The starting design is an antibody Fv directed at PurS, a subunit of phosphoribosylformylglycinamidine synthase from Alphaproteobacteria. It sits across a target helix, with its heavy chain also reaching a neighbouring strand.

Target: MTIDVIIDIFPKKEVLNPETEAVKKTLSNLGYKNIDELVLSKQIKLSFKNLNEEDCIYQSKLMCDQILVNTNIQDYEISLLKKD

Starting design: VH: EVQLQQSGPELVQPGASVKISCKTSGYSFLLKFIHWVKQSHGKSLEWIGGINIDTDKTSYKQSFKDKATLTVDKSSSTAYMELNSLTSEDSAVYYCATIGLVYWGQGTLVTVSA VL: DILLTQSPAILSVSPGERVSFSCRASQSVDNFLHWFQQRINGSPRLLIEYASNLASGIPSRFSGSGSGTDFTLTINSVESEDIADYYCQQNYNGIYTFGSGTKLEIK

Co-folded model of the target and the binder:
Amino acid sequence: MTIDVIIDIFPKKEVLNPETEAVKKTLSNLGYKNIDELVLSKQIKLSFKNLNEEDCIYQSKLMCDQILVNTNIQDYEISLLKKD
Amino acid sequence: EVQLQQSGPELVQPGASVKISCKTSGYSFLLKFIHWVKQSHGKSLEWIGGINIDTDKTSYKQSFKDKATLTVDKSSSTAYMELNSLTSEDSAVYYCATIGLVYWGQGTLVTVSA
Amino acid sequence: DILLTQSPAILSVSPGERVSFSCRASQSVDNFLHWFQQRINGSPRLLIEYASNLASGIPSRFSGSGSGTDFTLTINSVESEDIADYYCQQNYNGIYTFGSGTKLEIK
């Protein structure tokens, strides 16, 4: 039995993100004037064997805190991937 | 900021039922499951059961299957536990908690009058 | 049910001493063993998750070790604020069990 988890990793709102600022500037130079907010994020998919949903979520949180996320400059969200 | 706010103390008669609420605030994946824990005076903690907020699926400790009923109202972000057929042995503090038991409510004292 | 046996029931130590709490499971729980602190009139507070991982915001004087059936919580140098009851908790296979607790007293 397999459970899939999605981890979305994105910059903290209060932390300046140089890549985001560069993309925003480039889009402005190309004429896109109505963008209110731009966020660059990363997604990680994990597949777990023989582990219940709650522990899949919680162990993913620990992985984020330990290595997958720089919690000084990033936030993350964890969700279960629904299967059809 | 994740917070779990429980309903206030209950003084009830034997044989009655009581419904305790646990209102969650903040957005976190840890809120996807809510657990309920009993603590009788001077005794250890005892897991009652848990509920998946998205699916309403429940799990119960066997000893509580006929005592407790867990529900959720997603529109108000509130989980509920109902205890039926109360006896003095049900007098305790009842807590709600998140996945991993990371965040806890403040507890709800239930006192069943003799 | 998986039983968690905590010993001793009461620990009485002086400030600054090293103290260890024991938790033994009736069958293997791998590393699905967690430690909680409960001060008088307070809600439980997560200290150690998955046997040895220090929970967020917990002072580094707390540590956990063990796997399988034998687990230890250690406070390297006890402080007066550590007066509390300490519980181990397991969730192997999705059913939650708590130990009977160990009360820490400070002289």

Numbering runs sequentially along each chain. Binder residues are labelled heavy or light, and unlabelled residues belong to the target. Nothing here has been made or assayed: all structures and binding effects are computed.

Heavy F33, heavy H35 and heavy I99 gather around E54, while light F32, light Y50 and light N91 meet D55. Further along the helix, both chains surround Y58, and heavy F29 bridges from I57 and K61 to the strand at Y76 to I78. Each round modifies the parent, the best design so far.

## Round 1: heavy G100M

Heavy G100M, in CDR-H3, is predicted to be helpful. Glycine only grazes the target's Y58, whereas methionine packs against it, probably filling unused space beside the ring with a flexible, nonpolar side chain. This variant becomes the parent.

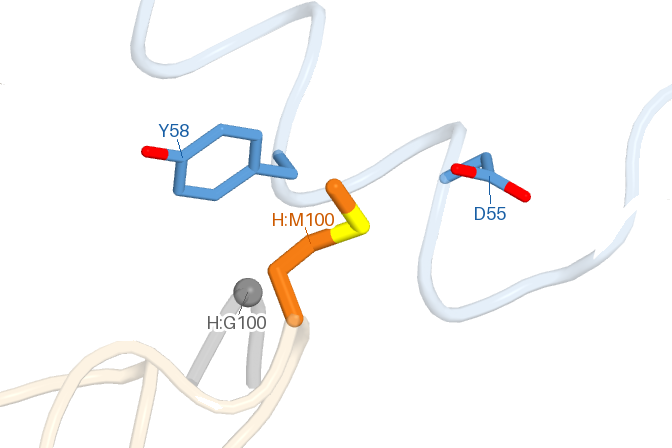
Heavy G100M near D55 and Y58, with the old side chain gray, the new one orange and target residues blue. Throughout, dashed lines are the polar contacts of just the one model drawn; a bond that most other predictions lack is treated as absent in the text.

## Round 2: heavy Y27F

In CDR-H1, heavy Y27F is predicted to be harmless. Tyrosine merely brushes E77 and phenylalanine makes no lasting contact, so the hydroxyl appears to contribute little. With nothing gained, the parent stays.

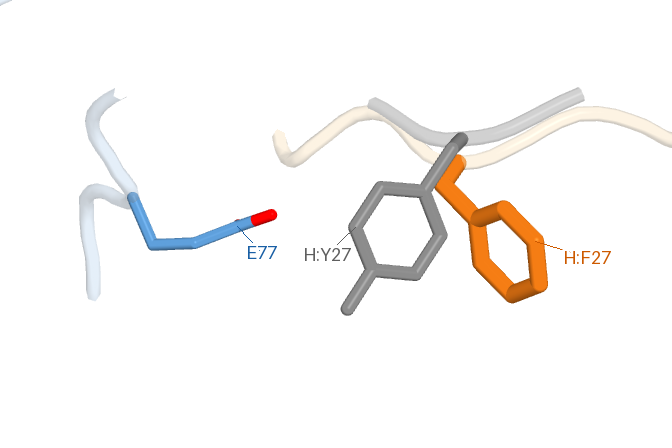
Heavy Y27F beside the target's E77.

## Round 3: light E49P

The framework mutation light E49P is predicted to make little difference. Proline keeps the packing on Y58 but gives up glutamate's hydrogen bond to it and the contact with L62. Light N53 picks up L62, perhaps compensating, while heavy L30 leaves Y58. The parent is retained.

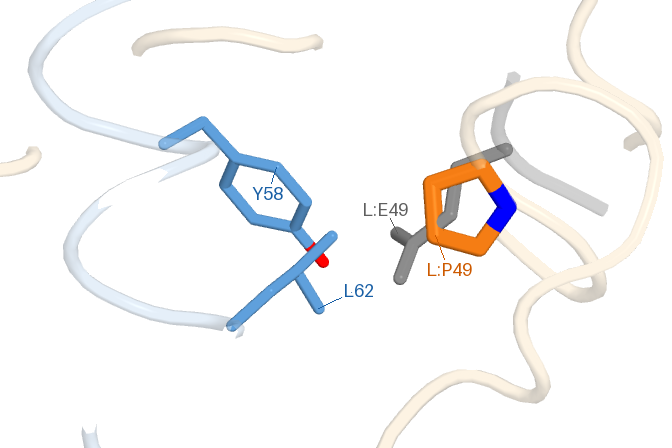
Light E49P with the target's Y58 and L62.

## Round 4: heavy I99T, light N31D

Together, heavy I99T and light N31D are predicted to be harmful. The smaller, more polar threonine keeps E54 but loses I57, and light 31 has no steady contact in either form. New hydrogen bonds from heavy N52 to E53 and from the heavy M100 backbone to E54 do not rescue the pair. Lost hydrophobic packing may be responsible, but so may extra negative charge near an acidic surface.

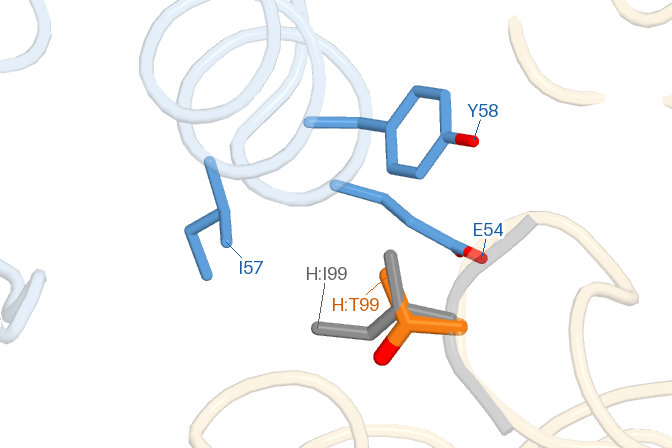
Heavy I99T among the target's E54, I57 and Y58.

## Round 5: light Y50V

Light Y50V, in CDR-L2, is predicted to be very harmful. Tyrosine hydrogen-bonds to D55 and lies against Y58, Q59 and L62. Valine has neither its reach nor its hydroxyl, and no reliable pose emerges for the variant.

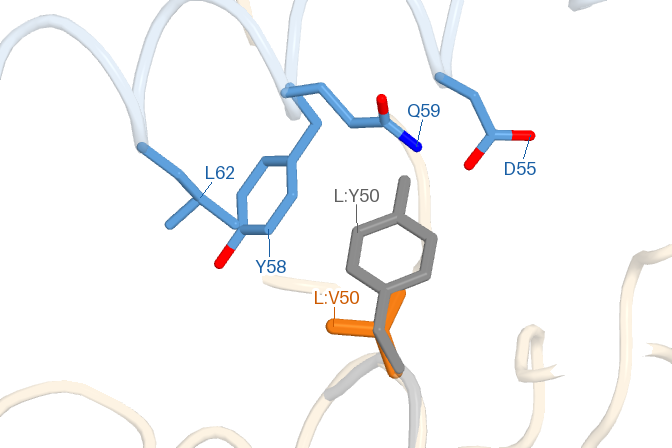
Light Y50V, laid onto the earlier design's pose, with D55, Y58, Q59 and L62.

## Round 6: heavy Y27H/F29I

The prediction for heavy Y27H/F29I is that it is harmless. Histidine loses the faint touch on E77. Isoleucine keeps I57 and I78 but no longer reaches K61, Y76 or E77, which suggests that the hydrophobic centre of this patch matters more than its rim. The parent stands.

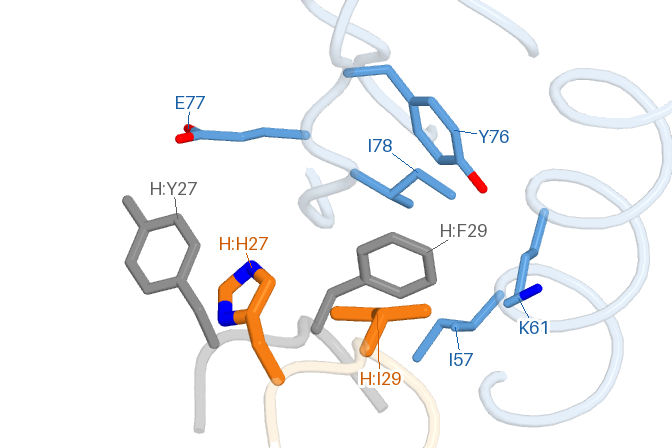
Heavy Y27H/F29I with I57, K61, Y76, E77 and I78.

## Round 7: heavy F33R

Heavy F33R, in CDR-H1, is predicted to be harmful. Phenylalanine packs on E53 and E54. Arginine stays against E54 and forms a salt bridge with it, but loses E53, and heavy I99 slips off I57. The ion pair apparently cannot repay the lost packing and the cost of stripping water from charged groups.

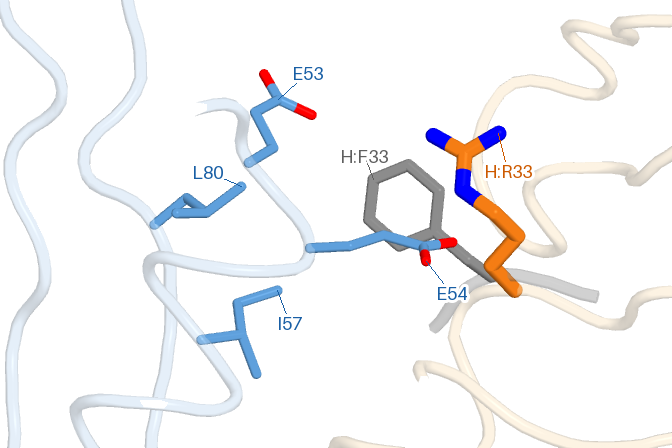
Heavy F33R near E53, E54, I57 and L80.

## Round 8: light Y50D

With light Y50D, the predicted effect is severely harmful. The ring that spans Y58, Q59 and L62 is gone, a carboxylate replaces the hydrogen-bond donor to D55, and the pose becomes uncertain. Repulsion may contribute, but uncharged valine fares similarly, so losing tyrosine is the simpler explanation.

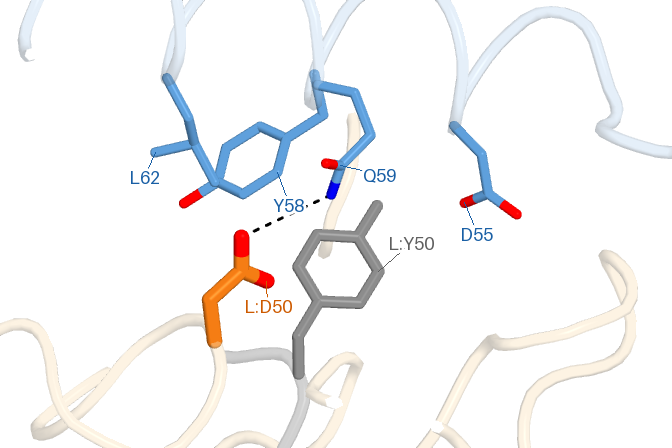
Light Y50D with the target's D55, Y58, Q59 and L62.

## Round 9: heavy V102E, light E49P

Combining heavy V102E with light E49P is predicted to be helpful. In CDR-H3, valine only packs on Y58, while glutamate also hydrogen-bonds to it and forms a salt bridge with K61. Proline gives up the light chain's hydrogen bond to Y58 but packs on Y58 and L62. Light N53 gains L62, and light Y50 leaves Y58.

Since light E49P alone changes little, the gain probably comes from the new glutamate, although it may need the proline. In effect, the carboxylate serving Y58 moves to where it can also reach a lysine. Both mutations enter the parent.

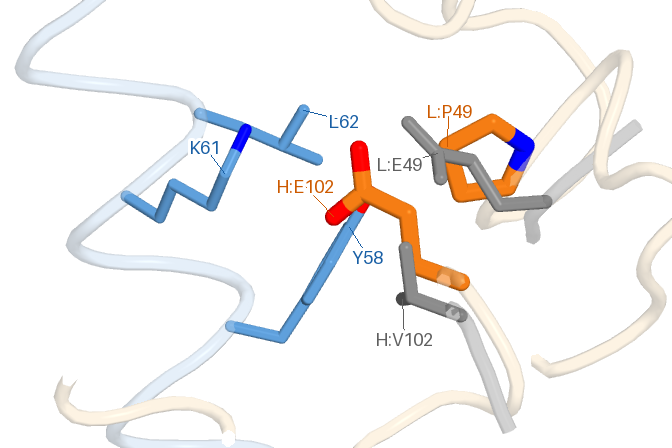
Heavy V102E and light E49P around Y58, K61 and L62.

## Round 10: light F32Y/N91R

Light F32Y/N91R is predicted to be harmful. In CDR-L1, tyrosine packs on L51 and D55 as phenylalanine does. In CDR-L3, arginine exchanges asparagine's hydrogen bond to D55 for salt bridges with E54 and D55. These contacts do not explain the decline, and neither mutation is isolated.

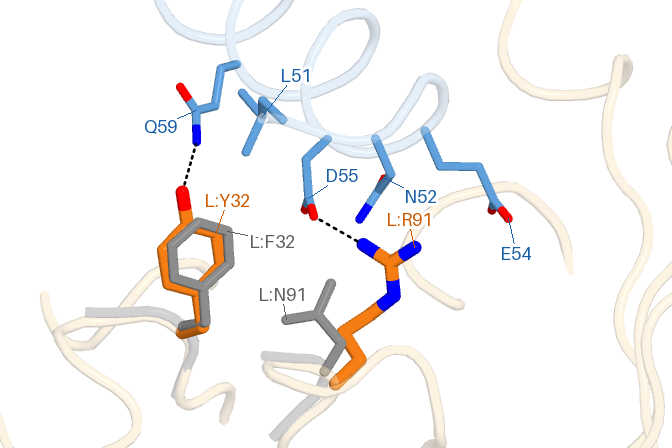
Light F32Y/N91R near L51, N52, E54, D55 and Q59.

## Round 11: light P49W

For light P49W, the prediction is strongly harmful. Tryptophan packs on Y58 and L62 like proline, but light N53 loses both L62 and its hydrogen bond to Q66, and heavy I99 loses Y58. The bulky ring seems to displace its neighbours, outweighing a new hydrogen bond from light Y96 to E54.

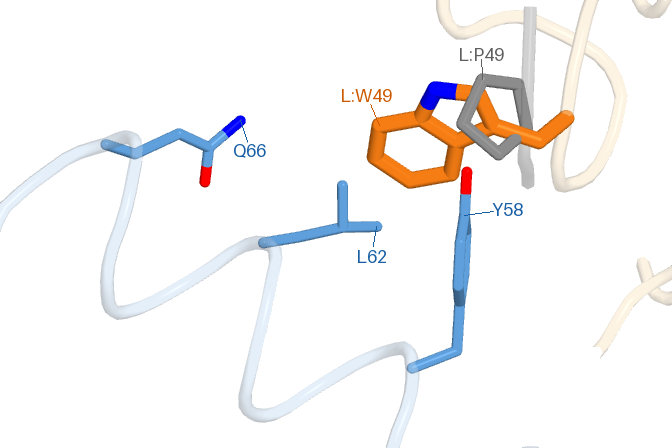
Light P49W beside Y58, L62 and Q66.

## Round 12: heavy T55D/I99W

Heavy T55D/I99W is predicted to be very harmful. Heavy 55, in CDR-H2, stays clear of the target. Tryptophan keeps E54 and I57 and trades Y58 for E53, while heavy F33 loses E54 and heavy L30 loses K61. Despite new hydrogen bonds to E54, crowding is a plausible cause, though the added acid cannot be excluded.

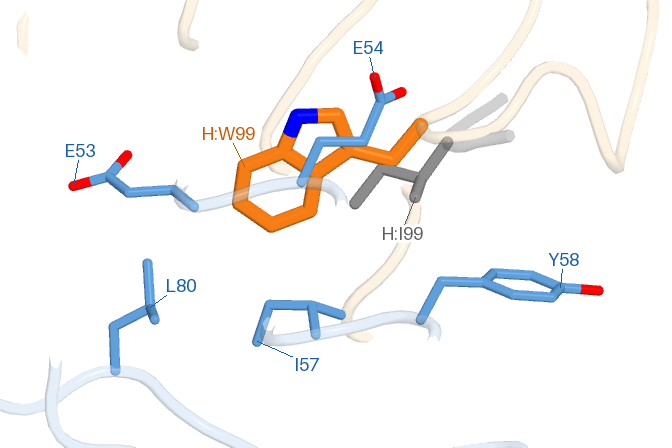
Heavy I99W among E53, E54, I57, Y58 and L80.

## Round 13: light P49A

Light P49A is predicted to be harmless. Alanine scarcely reaches Y58 and L62, so proline's packing there appears dispensable. The parent keeps proline.

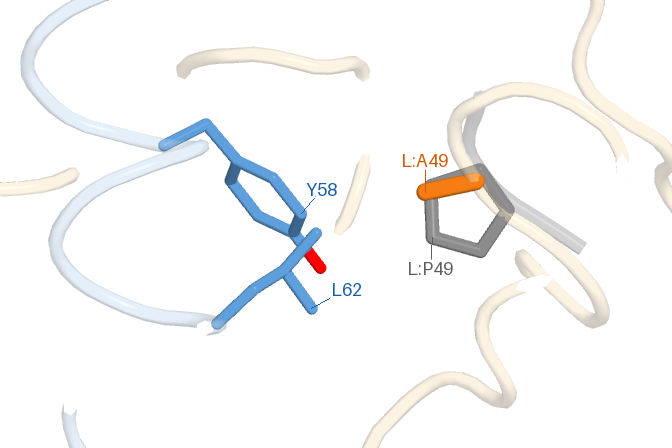
Light P49A with the target's Y58 and L62.

## Round 14: heavy F29D, light P49W

Paired, heavy F29D and light P49W are predicted to be harmful. Aspartate keeps I78 and hydrogen-bonds to its backbone, but abandons I57, K61 and Y76. Heavy K32 moves onto I57 and the I78 backbone. Tryptophan again covers Y58 and L62, while light Y50 and light N53 lose L62 and heavy E102 loses its salt bridge. Because light P49W alone does more damage, the aspartate cannot be assigned the blame.

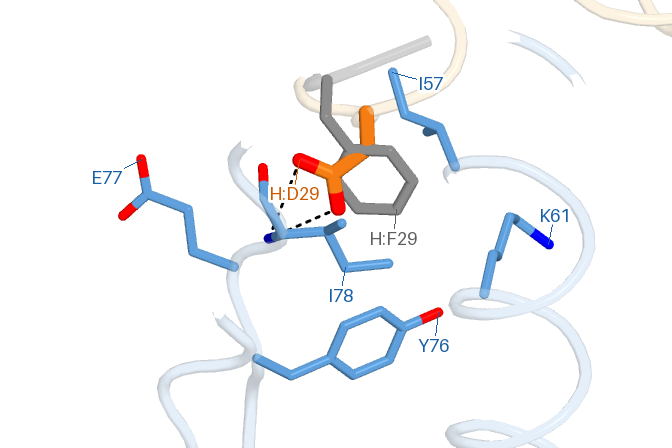
Heavy F29D with I57, K61, Y76, E77 and I78.

## Round 15: heavy L30V/F33M

In CDR-H1, heavy L30V/F33M is predicted to be highly harmful. Valine shifts from leucine's site on Y58 and K61 to I57 and S79, and methionine barely keeps E54 of the surface that phenylalanine covers. Heavy L31 moves onto E53 and E54, and heavy F29 loses Y76 and I78. The loop appears to sit differently, through either mutation or both.

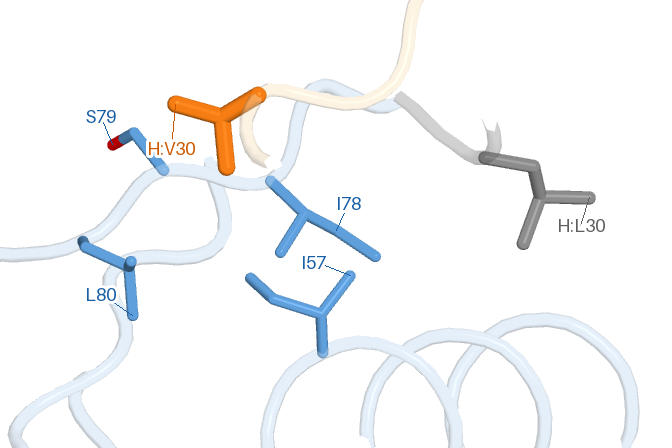
Heavy L30V, with the old binder laid onto the new pose, near I57, I78, S79 and L80.

## Round 16: heavy M100G/E102V

Heavy M100G/E102V restores the starting residues and is predicted to be harmful. Glycine hardly meets Y58, and valine packs there without the hydrogen bond or the K61 salt bridge. Heavy L30 and heavy I99 also leave Y58, although light L46 and light Y50 move in. This supports the joint value of the CDR-H3 mutations.

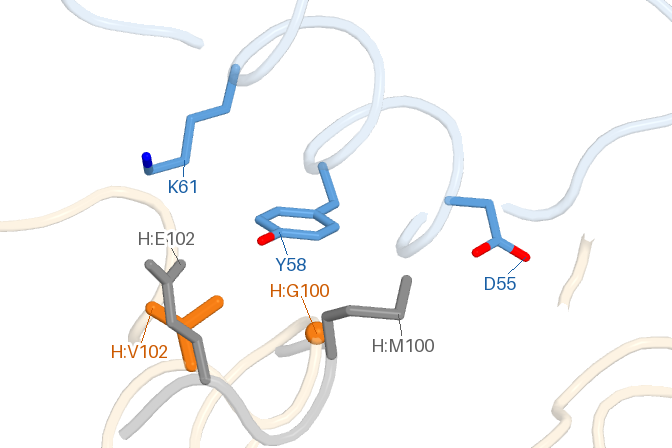
Heavy M100G/E102V near D55, Y58 and K61.

## Round 17: heavy L30T, light N53D

Heavy L30T with light N53D is predicted to be very harmful. Threonine loses leucine's packing on Y58 and K61. In CDR-L2, aspartate only skims L62 and Q66, where asparagine packs and hydrogen-bonds, perhaps because it lacks the amide donor. Both chains lose contacts, so the cost cannot be apportioned.

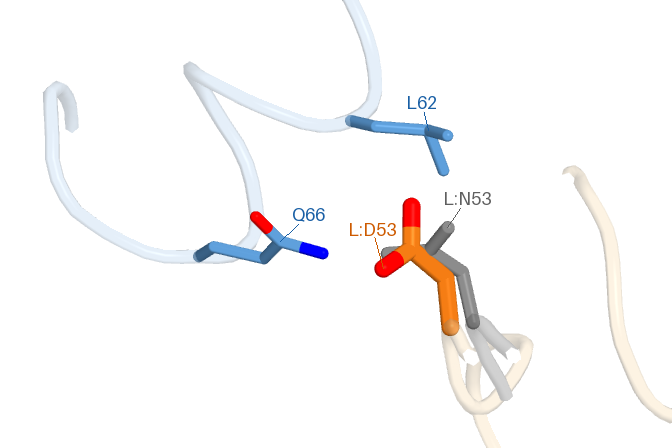
Light N53D beside the target's L62 and Q66.

## The final design

The best design is the round 9 variant, carrying heavy G100M/V102E and light E49P. It is predicted to bind far better than the start, with moderate confidence in the modelled interface.

Final design: VH: EVQLQQSGPELVQPGASVKISCKTSGYSFLLKFIHWVKQSHGKSLEWIGGINIDTDKTSYKQSFKDKATLTVDKSSSTAYMELNSLTSEDSAVYYCATIMLEYWGQGTLVTVSA VL: DILLTQSPAILSVSPGERVSFSCRASQSVDNFLHWFQQRINGSPRLLIPYASNLASGIPSRFSGSGSGTDFTLTINSVESEDIADYYCQQNYNGIYTFGSGTKLEIK

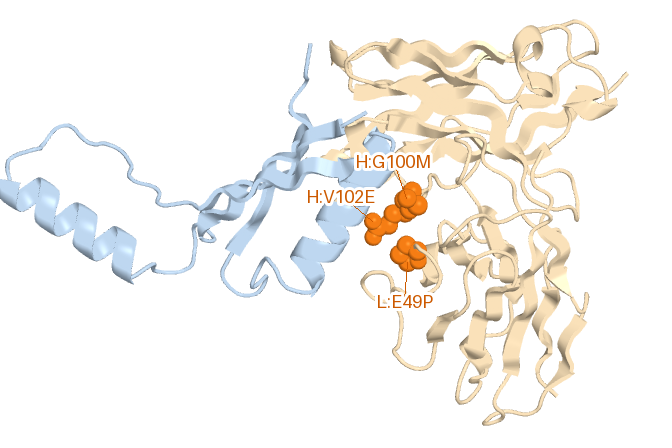
The final complex, with the target pale blue, the binder pale orange and the side chains that differ from the start as orange spheres.

The predictions favor a binder that encloses Y58, with a nonpolar side chain such as methionine at heavy 100 and a glutamate at heavy 102 that also reaches K61. They strongly favor tyrosine at light 50, bonding to D55 and lying along the helix, and prefer phenylalanine at heavy 33 against E53 and E54. Less certainly, since the evidence comes from paired mutations, they favor medium-sized hydrophobic residues at heavy 30 and heavy 99, and asparagines at light 53 and light 91 for Q66 and D55.

Heavy 27 is permissive, heavy 29 accepts isoleucine, and light 49 takes proline or alanine. The predictions argue against tryptophan at light 49, and against trading established packing for a charge: neither variant that offers arginine to the acidic E54 and D55 patch improves on its parent.